# A Minibinder against a ParB/Sulfiredoxin Domain-Containing Protein

The target is a ParB/Sulfiredoxin domain-containing protein from Pseudomonadota.

Target sequence: MSKYAPVNIETDVDGLGSFREENQVWKVTSLIYHVKDQELEVFELPLCGINLATTVWESGDLKIKDFAKHWKRANDADLSYPVILDDDGFIMDGWHRVAKALFLGLSTIKAVRFDKTPACDYIKSD

Starting minibinder sequence: SSLSMKMKKVYQLAEIIIKNGYPDEEIREVAKEYMQEHVLDPGAEFTDEQYKVVLAVLDEVRGYLN

Computed backbone of the complex, before any changes:
Amino acid sequence: MSKYAPVNIETDVDGLGSFREENQVWKVTSLIYHVKDQELEVFELPLCGINLATTVWESGDLKIKDFAKHWKRANDADLSYPVILDDDGFIMDGWHRVAKALFLGLSTIKAVRFDKTPACDYIKSD
Amino acid sequence: SSLSMKMKKVYQLAEIIIKNGYPDEEIREVAKEYMQEHVLDPGAEFTDEQYKVVLAVLDEVRGYLN
Repeated sequence: MSKYAPVNIETDVDGLGSFREENQVWKVTSLIYHVKDQELEVFELPLCGINLATTVWESGDLKIKDFAKHWKRANDADLSYPVILDDDGFIMDGWHRVAKALFLGLSTIKAVRFDKTPACDYIKSD
Repeated sequence: SSLSMKMKKVYQLAEIIIKNGYPDEEIREVAKEYMQEHVLDPGAEFTDEQYKVVLAVLDEVRGYLN
């Protein structure tokens, strides 16, 4: 057995996320609920139509530990679950699945799109 | 409350289970307590069918998170 413990690259947060637009916050569990409640149909979204120049997950300099964490999450992602798009077509959840699909050289990814974006779960104050 | 409101609480339960990391053998009791407090009518029993719904929702949420 090695004398040295592996570095833990995961946070205390279990990987449950939220989508934020300005001060509006949606829990991912609420998004999944709304997808099922609205009975949204899955379609194939061309990856070439996704804005890959956007910043996701981290707002500042990306530390090597953060990169390793996101790499592991993308590698573990299950592509049978669709990315979730708002009514404008922006991704609310599924960026790790997009990263995996890009790494694998795929041309499309499973997606669902809200006809109308549901109300946020809460507003975060300044 | 409505059926869709009850299902939203089941998705919230899945979040709780995942965040707290309960072992498989504890999930049914955690679900029972939550469902009795937040979802079921007073005096209603937590049935095997309802537990199967909880497990299906939990599996779905876990799938989106991986």

Every structure and every effect on binding described here is computed; none has been measured.

## The third helix of the binder

The starting design is the first reference, and the first mutant carries the change Tyr64Lys. Tyr64 sits near the end of the binder's third helix, where its side chain rests against the target's Ile32, Tyr81, Pro82 and Ile84, while its backbone hydrogen-bonds to the target's Arg97. The mutant is predicted to bind much more weakly, and the reference stays as it is. The model finds no reliable placement for it, so no new contacts can be read. A likely reason is that lysine puts a charged, flexible chain where an aromatic ring had covered a largely hydrophobic patch.

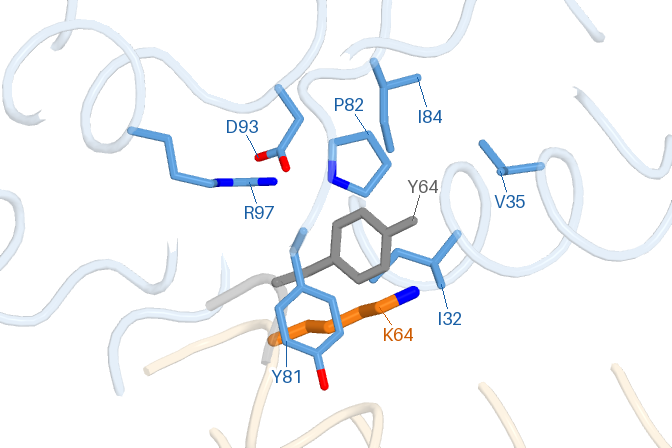
Close-up of Tyr64Lys laid onto the earlier design's pose, with the old side chain gray, the new one orange and the target's residues, among them Ile32, Tyr81, Pro82 and Ile84, blue. Here and below, any dashes link polar atoms that lie close in one sampled model; a bond that most other predictions lack is treated as absent in the text.

The next change, Val61Leu, lies one helical turn earlier. Val61 touches Thr29 and Ile32 on a helix of the target. With leucine here, the binder is predicted to bind more tightly, and this mutant becomes the reference. Leu61 keeps both contacts and adds the target's Leu16, which the larger side chain can probably reach more easily. Elsewhere, the binder's Tyr11 now meets Thr29 and its Asn66 hydrogen-bonds to Arg73, although Ile18 and Lys19 of the binder lose their contacts with Leu16.

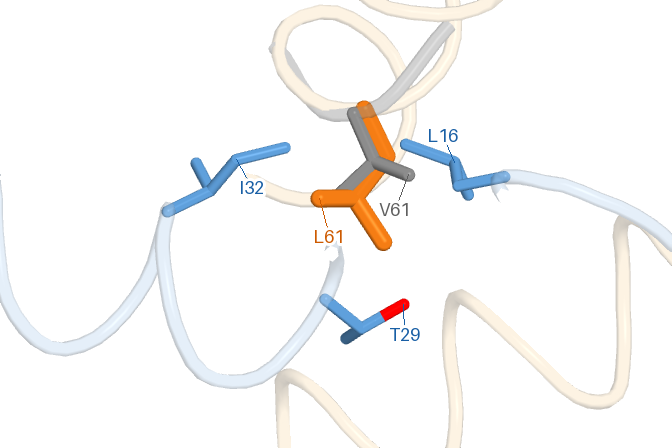
Close-up of Val61Leu with the target's Leu16, Thr29 and Ile32.

Tyr64Trp returns to the aromatic position, now with Leu61 in place. Tyr64 still lies against the target's Ile32, Tyr81, Pro82 and Ile84. Much weaker binding is predicted, so the reference is kept. Trp64 retains all four contacts and gains Val35, which means its own contacts do not explain the result. The larger ring system may disturb the fit around it: the binder's Leu61 loses Leu16, Tyr11 loses Thr29, and the backbone of Leu65 gives up a hydrogen bond to Arg73. Two gains, Lys19 against Leu16 and Asn66 bonded to the backbone of Asp76, do not make up for this.

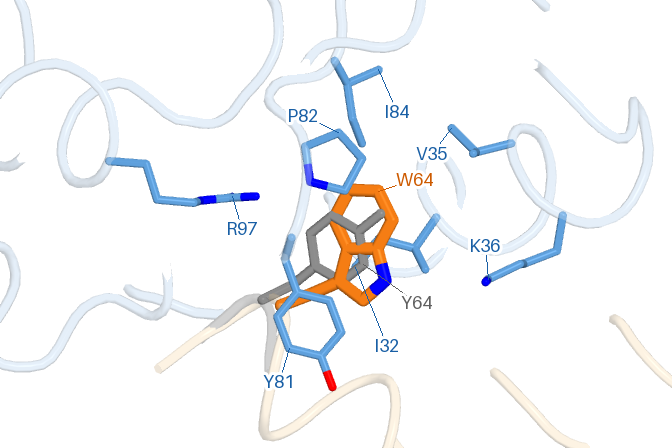
Close-up of Tyr64Trp with target residues including Ile32, Val35, Tyr81, Pro82 and Ile84.

In the mutant Asn66Gln, the change falls in the short tail after the third helix. Asn66 hydrogen-bonds to the target's Arg73 and lies against both Arg73 and Ala77. The mutant is predicted to bind more weakly than the reference, which therefore remains unchanged. Gln66 hovers loosely near Arg73, Asp76, Ala77 and Asp78 without a firm contact. Since glutamine carries the same amide on a longer chain, length rather than polarity is the probable difficulty. The binder also loses Tyr11's contact with Thr29 and Leu65's backbone bond to Arg73, while its Ser4 gains a hydrogen bond to Asp37.

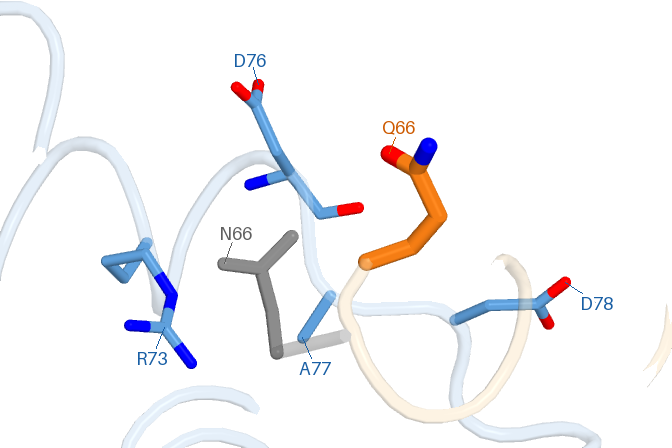
Close-up of Asn66Gln with the target's Arg73, Asp76, Ala77 and Asp78.

Leu61Phe tests an aromatic ring at the position where leucine touches the target's Leu16, Thr29 and Ile32. This mutant is predicted to bind about as tightly as the reference, and the change is not carried forward. Phe61 keeps Thr29 and Ile32 but not Leu16. At the start of the binder, Ser1 and Ser2 pick up hydrogen bonds around Lys36 and Asp37, whereas Ser4 loses its backbone bond to Tyr33 and Tyr11 moves off Thr29 and Ile32. These gains and losses may roughly cancel.

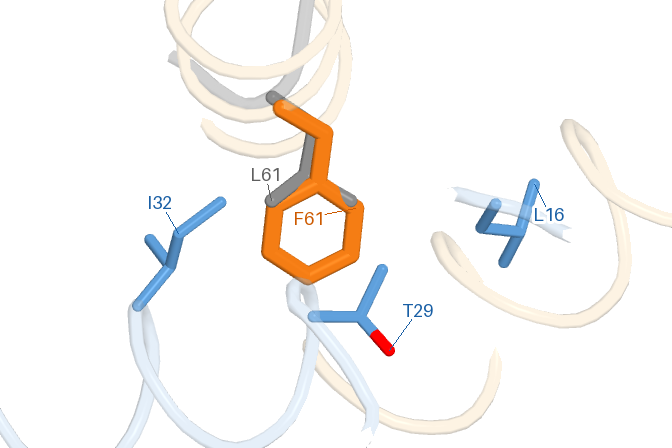
Close-up of Leu61Phe with the target's Leu16, Thr29 and Ile32.

## The first helix of the binder

Lys8Trp moves to the first helix, where Lys8 lies along the target's Tyr33. The prediction is for binding about as tight as before, and the reference keeps its lysine. Trp8 holds on to Tyr33 and also reaches Ser30, while the binder's Lys19 forms a salt bridge with Asp14. The contacts alone do not show why these additions bring no benefit; perhaps this part of the interface contributes little.

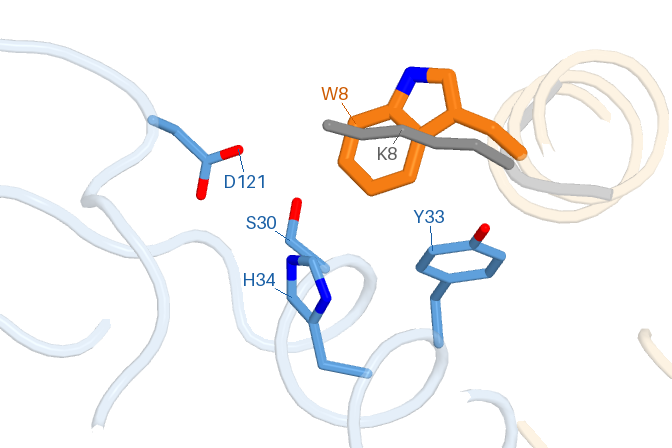
Close-up of Lys8Trp with target residues including Ser30 and Tyr33.

Farther along the same helix, the change Glu15Gln replaces an acid with its neutral amide. Glu15 forms a salt bridge with the target's Lys27, and both hydrogen-bonds to and rests against Thr29. Predicted binding becomes much weaker, and the reference stands. Gln15 still touches Thr29, but the salt bridge and the hydrogen bond are gone, and the binder's Tyr11 also loses Thr29. Because the two side chains are nearly the same size, the missing negative charge is the likeliest cause.

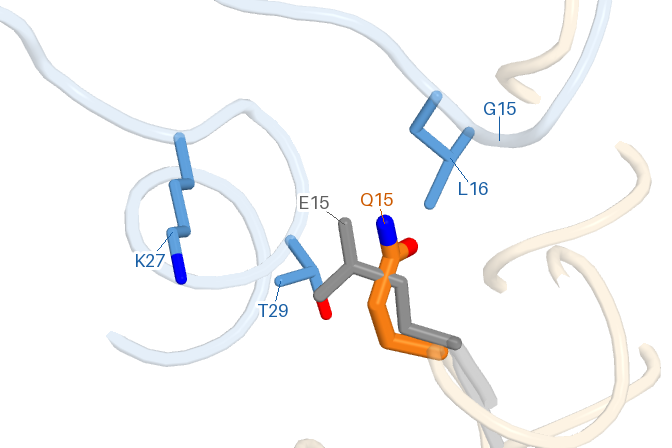
Close-up of Glu15Gln with the target's Gly15, Leu16, Lys27 and Thr29.

## The end of the third helix and the tail

Gly63Leu places a bulky side chain beside Tyr64. Gly63 makes no firm contact, lying only loosely near the target's Asp78 and Tyr81. The mutant is predicted to bind much more weakly, and the reference is retained. The model again gives no dependable pose. Glycine has only a hydrogen for a side chain, so leucine probably crowds a place where the two proteins run close together.

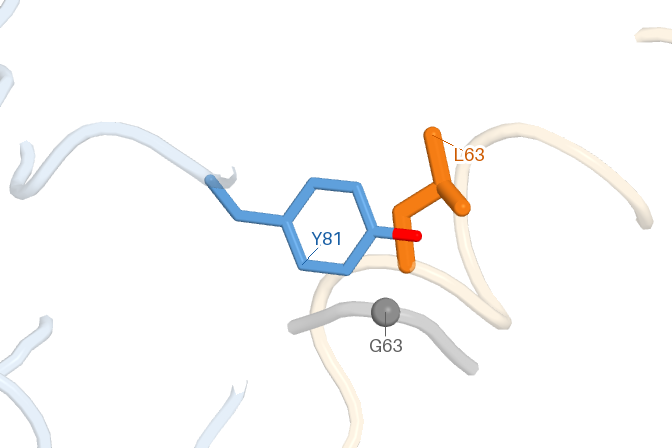
Close-up of Gly63Leu with the target's Tyr81.

With Tyr64Ile, the aromatic residue facing the target's Ile32, Tyr81, Pro82 and Ile84 becomes a branched aliphatic one. Here too the prediction is much weaker binding, with no change to the reference. No trustworthy placement emerges, so the lost contacts cannot be traced individually. Isoleucine is hydrophobic but smaller than tyrosine and has no ring, which suggests that greasiness alone does not meet the need here.

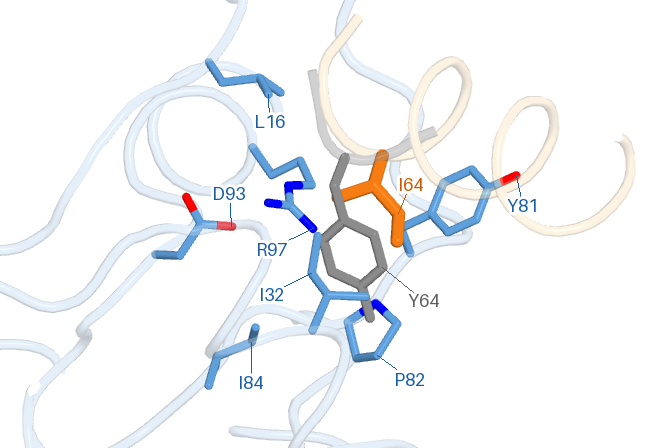
Close-up of Tyr64Ile with target residues including Ile32, Tyr81, Pro82 and Ile84.

Asn66Phe exchanges the tail's small amide, with its hydrogen bond to Arg73 and its contacts with Arg73 and Ala77, for a large ring. Binding is predicted to be much weaker, and Asn66 stays in the reference. Phe66 still lies against Arg73 but loses Ala77, and its side chain cannot hydrogen-bond as asparagine's does, a plausible reason for the drop. The neighboring Leu65 also loses its backbone bond to Arg73.

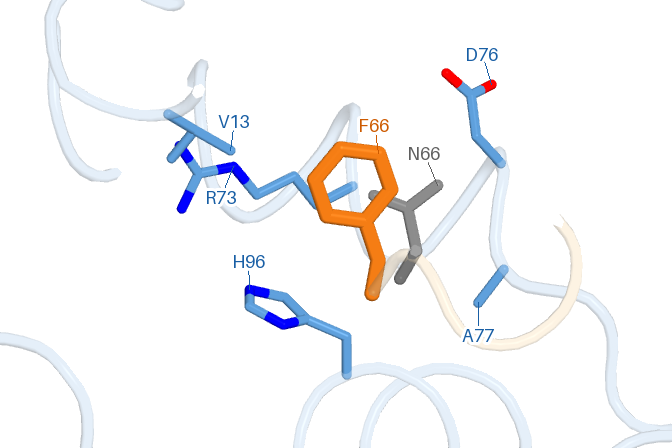
Close-up of Asn66Phe with target residues including Arg73 and Ala77.

Leu65Arg alters the last residue of the third helix. Leu65 rests against the target's Leu16, and its backbone hydrogen-bonds to Arg73. This mutant is predicted to bind more tightly and becomes the new reference, carrying both Leu61 and Arg65. The arginine side chain hydrogen-bonds to the backbone of Val13, in a loop of the target, and the backbone bond to Arg73 persists. Contact with Leu16 is given up, while the binder's Lys19 now touches Gly15. A long, polar side chain seems well suited to reaching the loop's backbone.

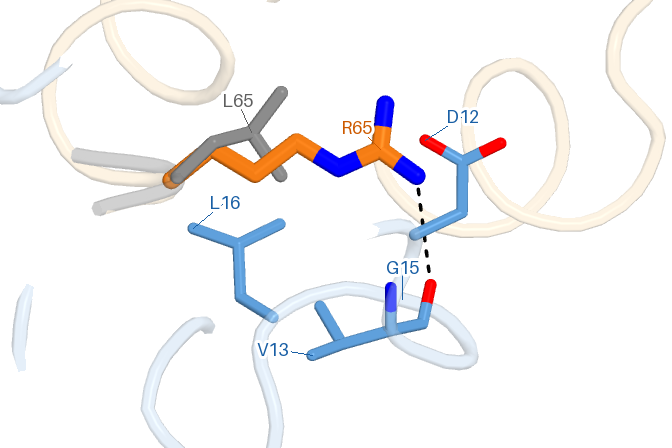
Close-up of Leu65Arg with the target's Asp12, Val13, Gly15 and Leu16.

Tyr64Val is made on this new reference, in which Tyr64 touches Ile32, Tyr81, Pro82 and Ile84 and its backbone bonds to Arg97. Binding is predicted to weaken greatly, and the tyrosine stays. Val64 reaches only Ile32 and Tyr81, and the backbone bond to Arg97 disappears. The short side chain probably leaves part of the patch uncovered. Elsewhere, the binder's Lys19 loses Gly15 and its Glu60 no longer lies against Lys36.

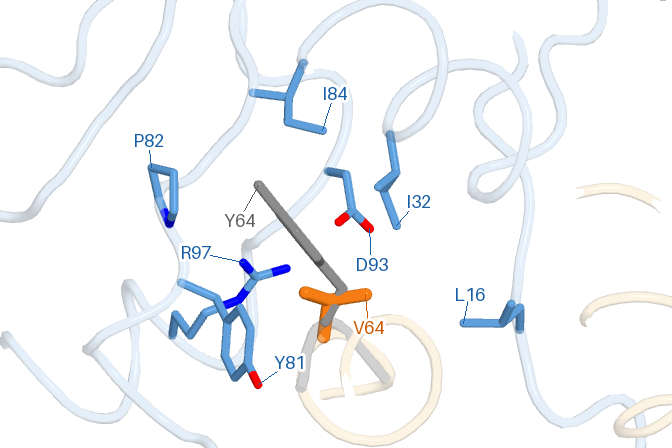
Close-up of Tyr64Val with target residues including Ile32, Tyr81, Pro82 and Ile84.

Asp59Leu lies farther back on the third helix, where Asp59 is only loosely near the target's Tyr81. The mutant is predicted to bind more weakly, and the reference is unchanged. Leu59 comes no closer to Tyr81 than the aspartate did. The one recorded loss is a hydrogen bond between the binder's Ser4 and the target's Tyr33, so the contacts offer no clear explanation.

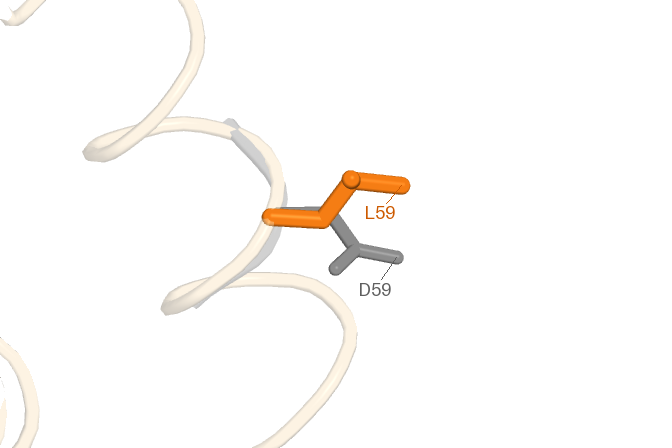
Close-up of Asp59Leu, with no target residue close enough to be drawn.

Arg65Tyr revisits the end of the helix, where the arginine side chain bonds to the backbone of Val13 and its own backbone bonds to Arg73. Much weaker binding is predicted, and Arg65 is kept. Tyr65 lies against the target's Gly15 and Leu16, but both hydrogen bonds are lost. Contact with the loop's surface apparently does not replace them.

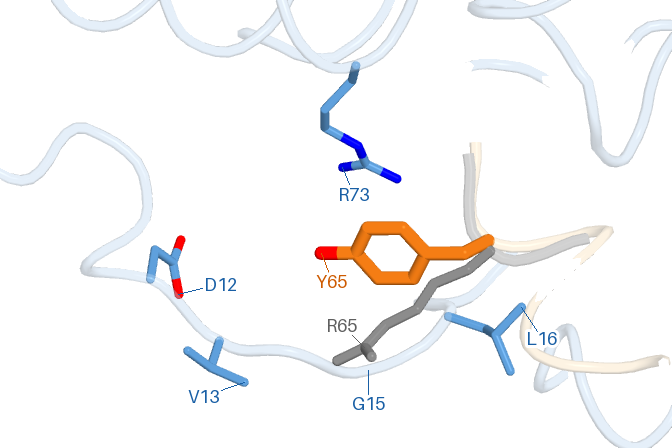
Close-up of Arg65Tyr with target residues including Val13, Gly15, Leu16 and Arg73.

Asn66Ser shortens the tail residue that hydrogen-bonds to Arg73 and touches Arg73 and Ala77. It is predicted to bind more weakly, leaving the reference as it was. Ser66 keeps only Ala77, probably because its side chain is too short to hold Arg73. The binder's Arg65 gains a bond to the backbone of Gly15 but loses its own backbone bond to Arg73, and Glu60 loses its contact and salt bridge with Lys36.

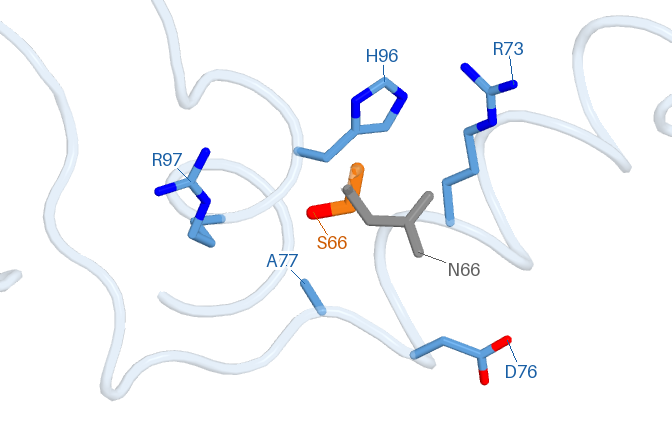
Close-up of Asn66Ser with target residues including Arg73 and Ala77.

## The aromatic residue of the first helix

Tyr11Phe removes a single hydroxyl from the first helix. Tyr11 lies against the target's Thr29, Ile32 and Tyr33. The mutant is predicted to bind about as tightly as the reference, which keeps its tyrosine. Phe11 preserves all three contacts and adds Lys36, while the binder's Glu60 loses Ile32. Tyr11's hydroxyl makes no hydrogen bond to the target in the reference, which may be why its removal matters so little.

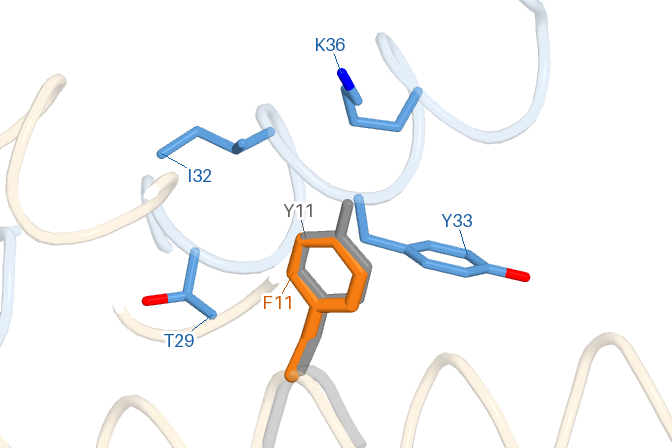
Close-up of Tyr11Phe with the target's Thr29, Ile32, Tyr33 and Lys36.

## What this target wants from a binder

The best design overall is the last reference, which differs from the start by Val61Leu + Leu65Arg and is predicted to bind much more tightly than the start.

Final minibinder sequence: SSLSMKMKKVYQLAEIIIKNGYPDEEIREVAKEYMQEHVLDPGAEFTDEQYKVVLAVLDELRGYRN

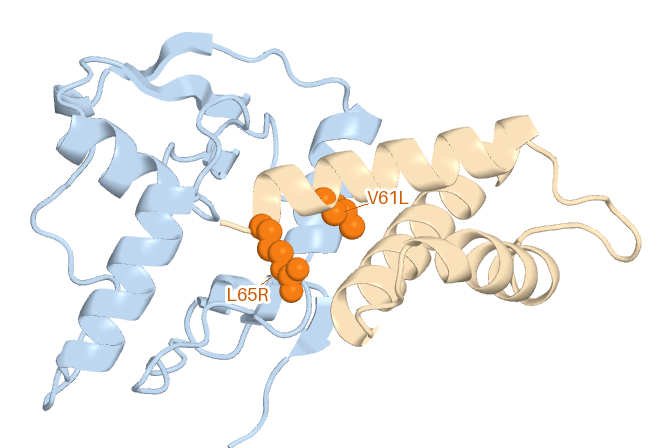
The whole final complex, with the target pale blue, the binder pale orange and the side chains that differ from the start shown as orange spheres.

The predictions favor a tyrosine at position 64, set against the target's Ile32, Tyr81, Pro82 and Ile84. Charged, smaller aliphatic and larger aromatic replacements all weaken predicted binding greatly. Position 66 favors asparagine, whose length and amide suit Arg73 and Ala77; longer, shorter and aromatic side chains all do worse. Position 15 calls for a negative charge to pair with Lys27.

At position 61, a large hydrophobic side chain is favored: leucine improves on valine, and phenylalanine does about as well as leucine. Position 65 favors arginine, which can bond to the backbone of the loop at Val13, over leucine or tyrosine. Positions 8 and 11 are more tolerant, at least of the single aromatic replacement tried at each.

The advice is to avoid bulk at Gly63, where leucine is predicted to be very costly, and to leave Asp59 alone, though the reason there is unclear. Extra contacts are not a dependable guide either, since Trp64 and Trp8 both gain some without any predicted benefit.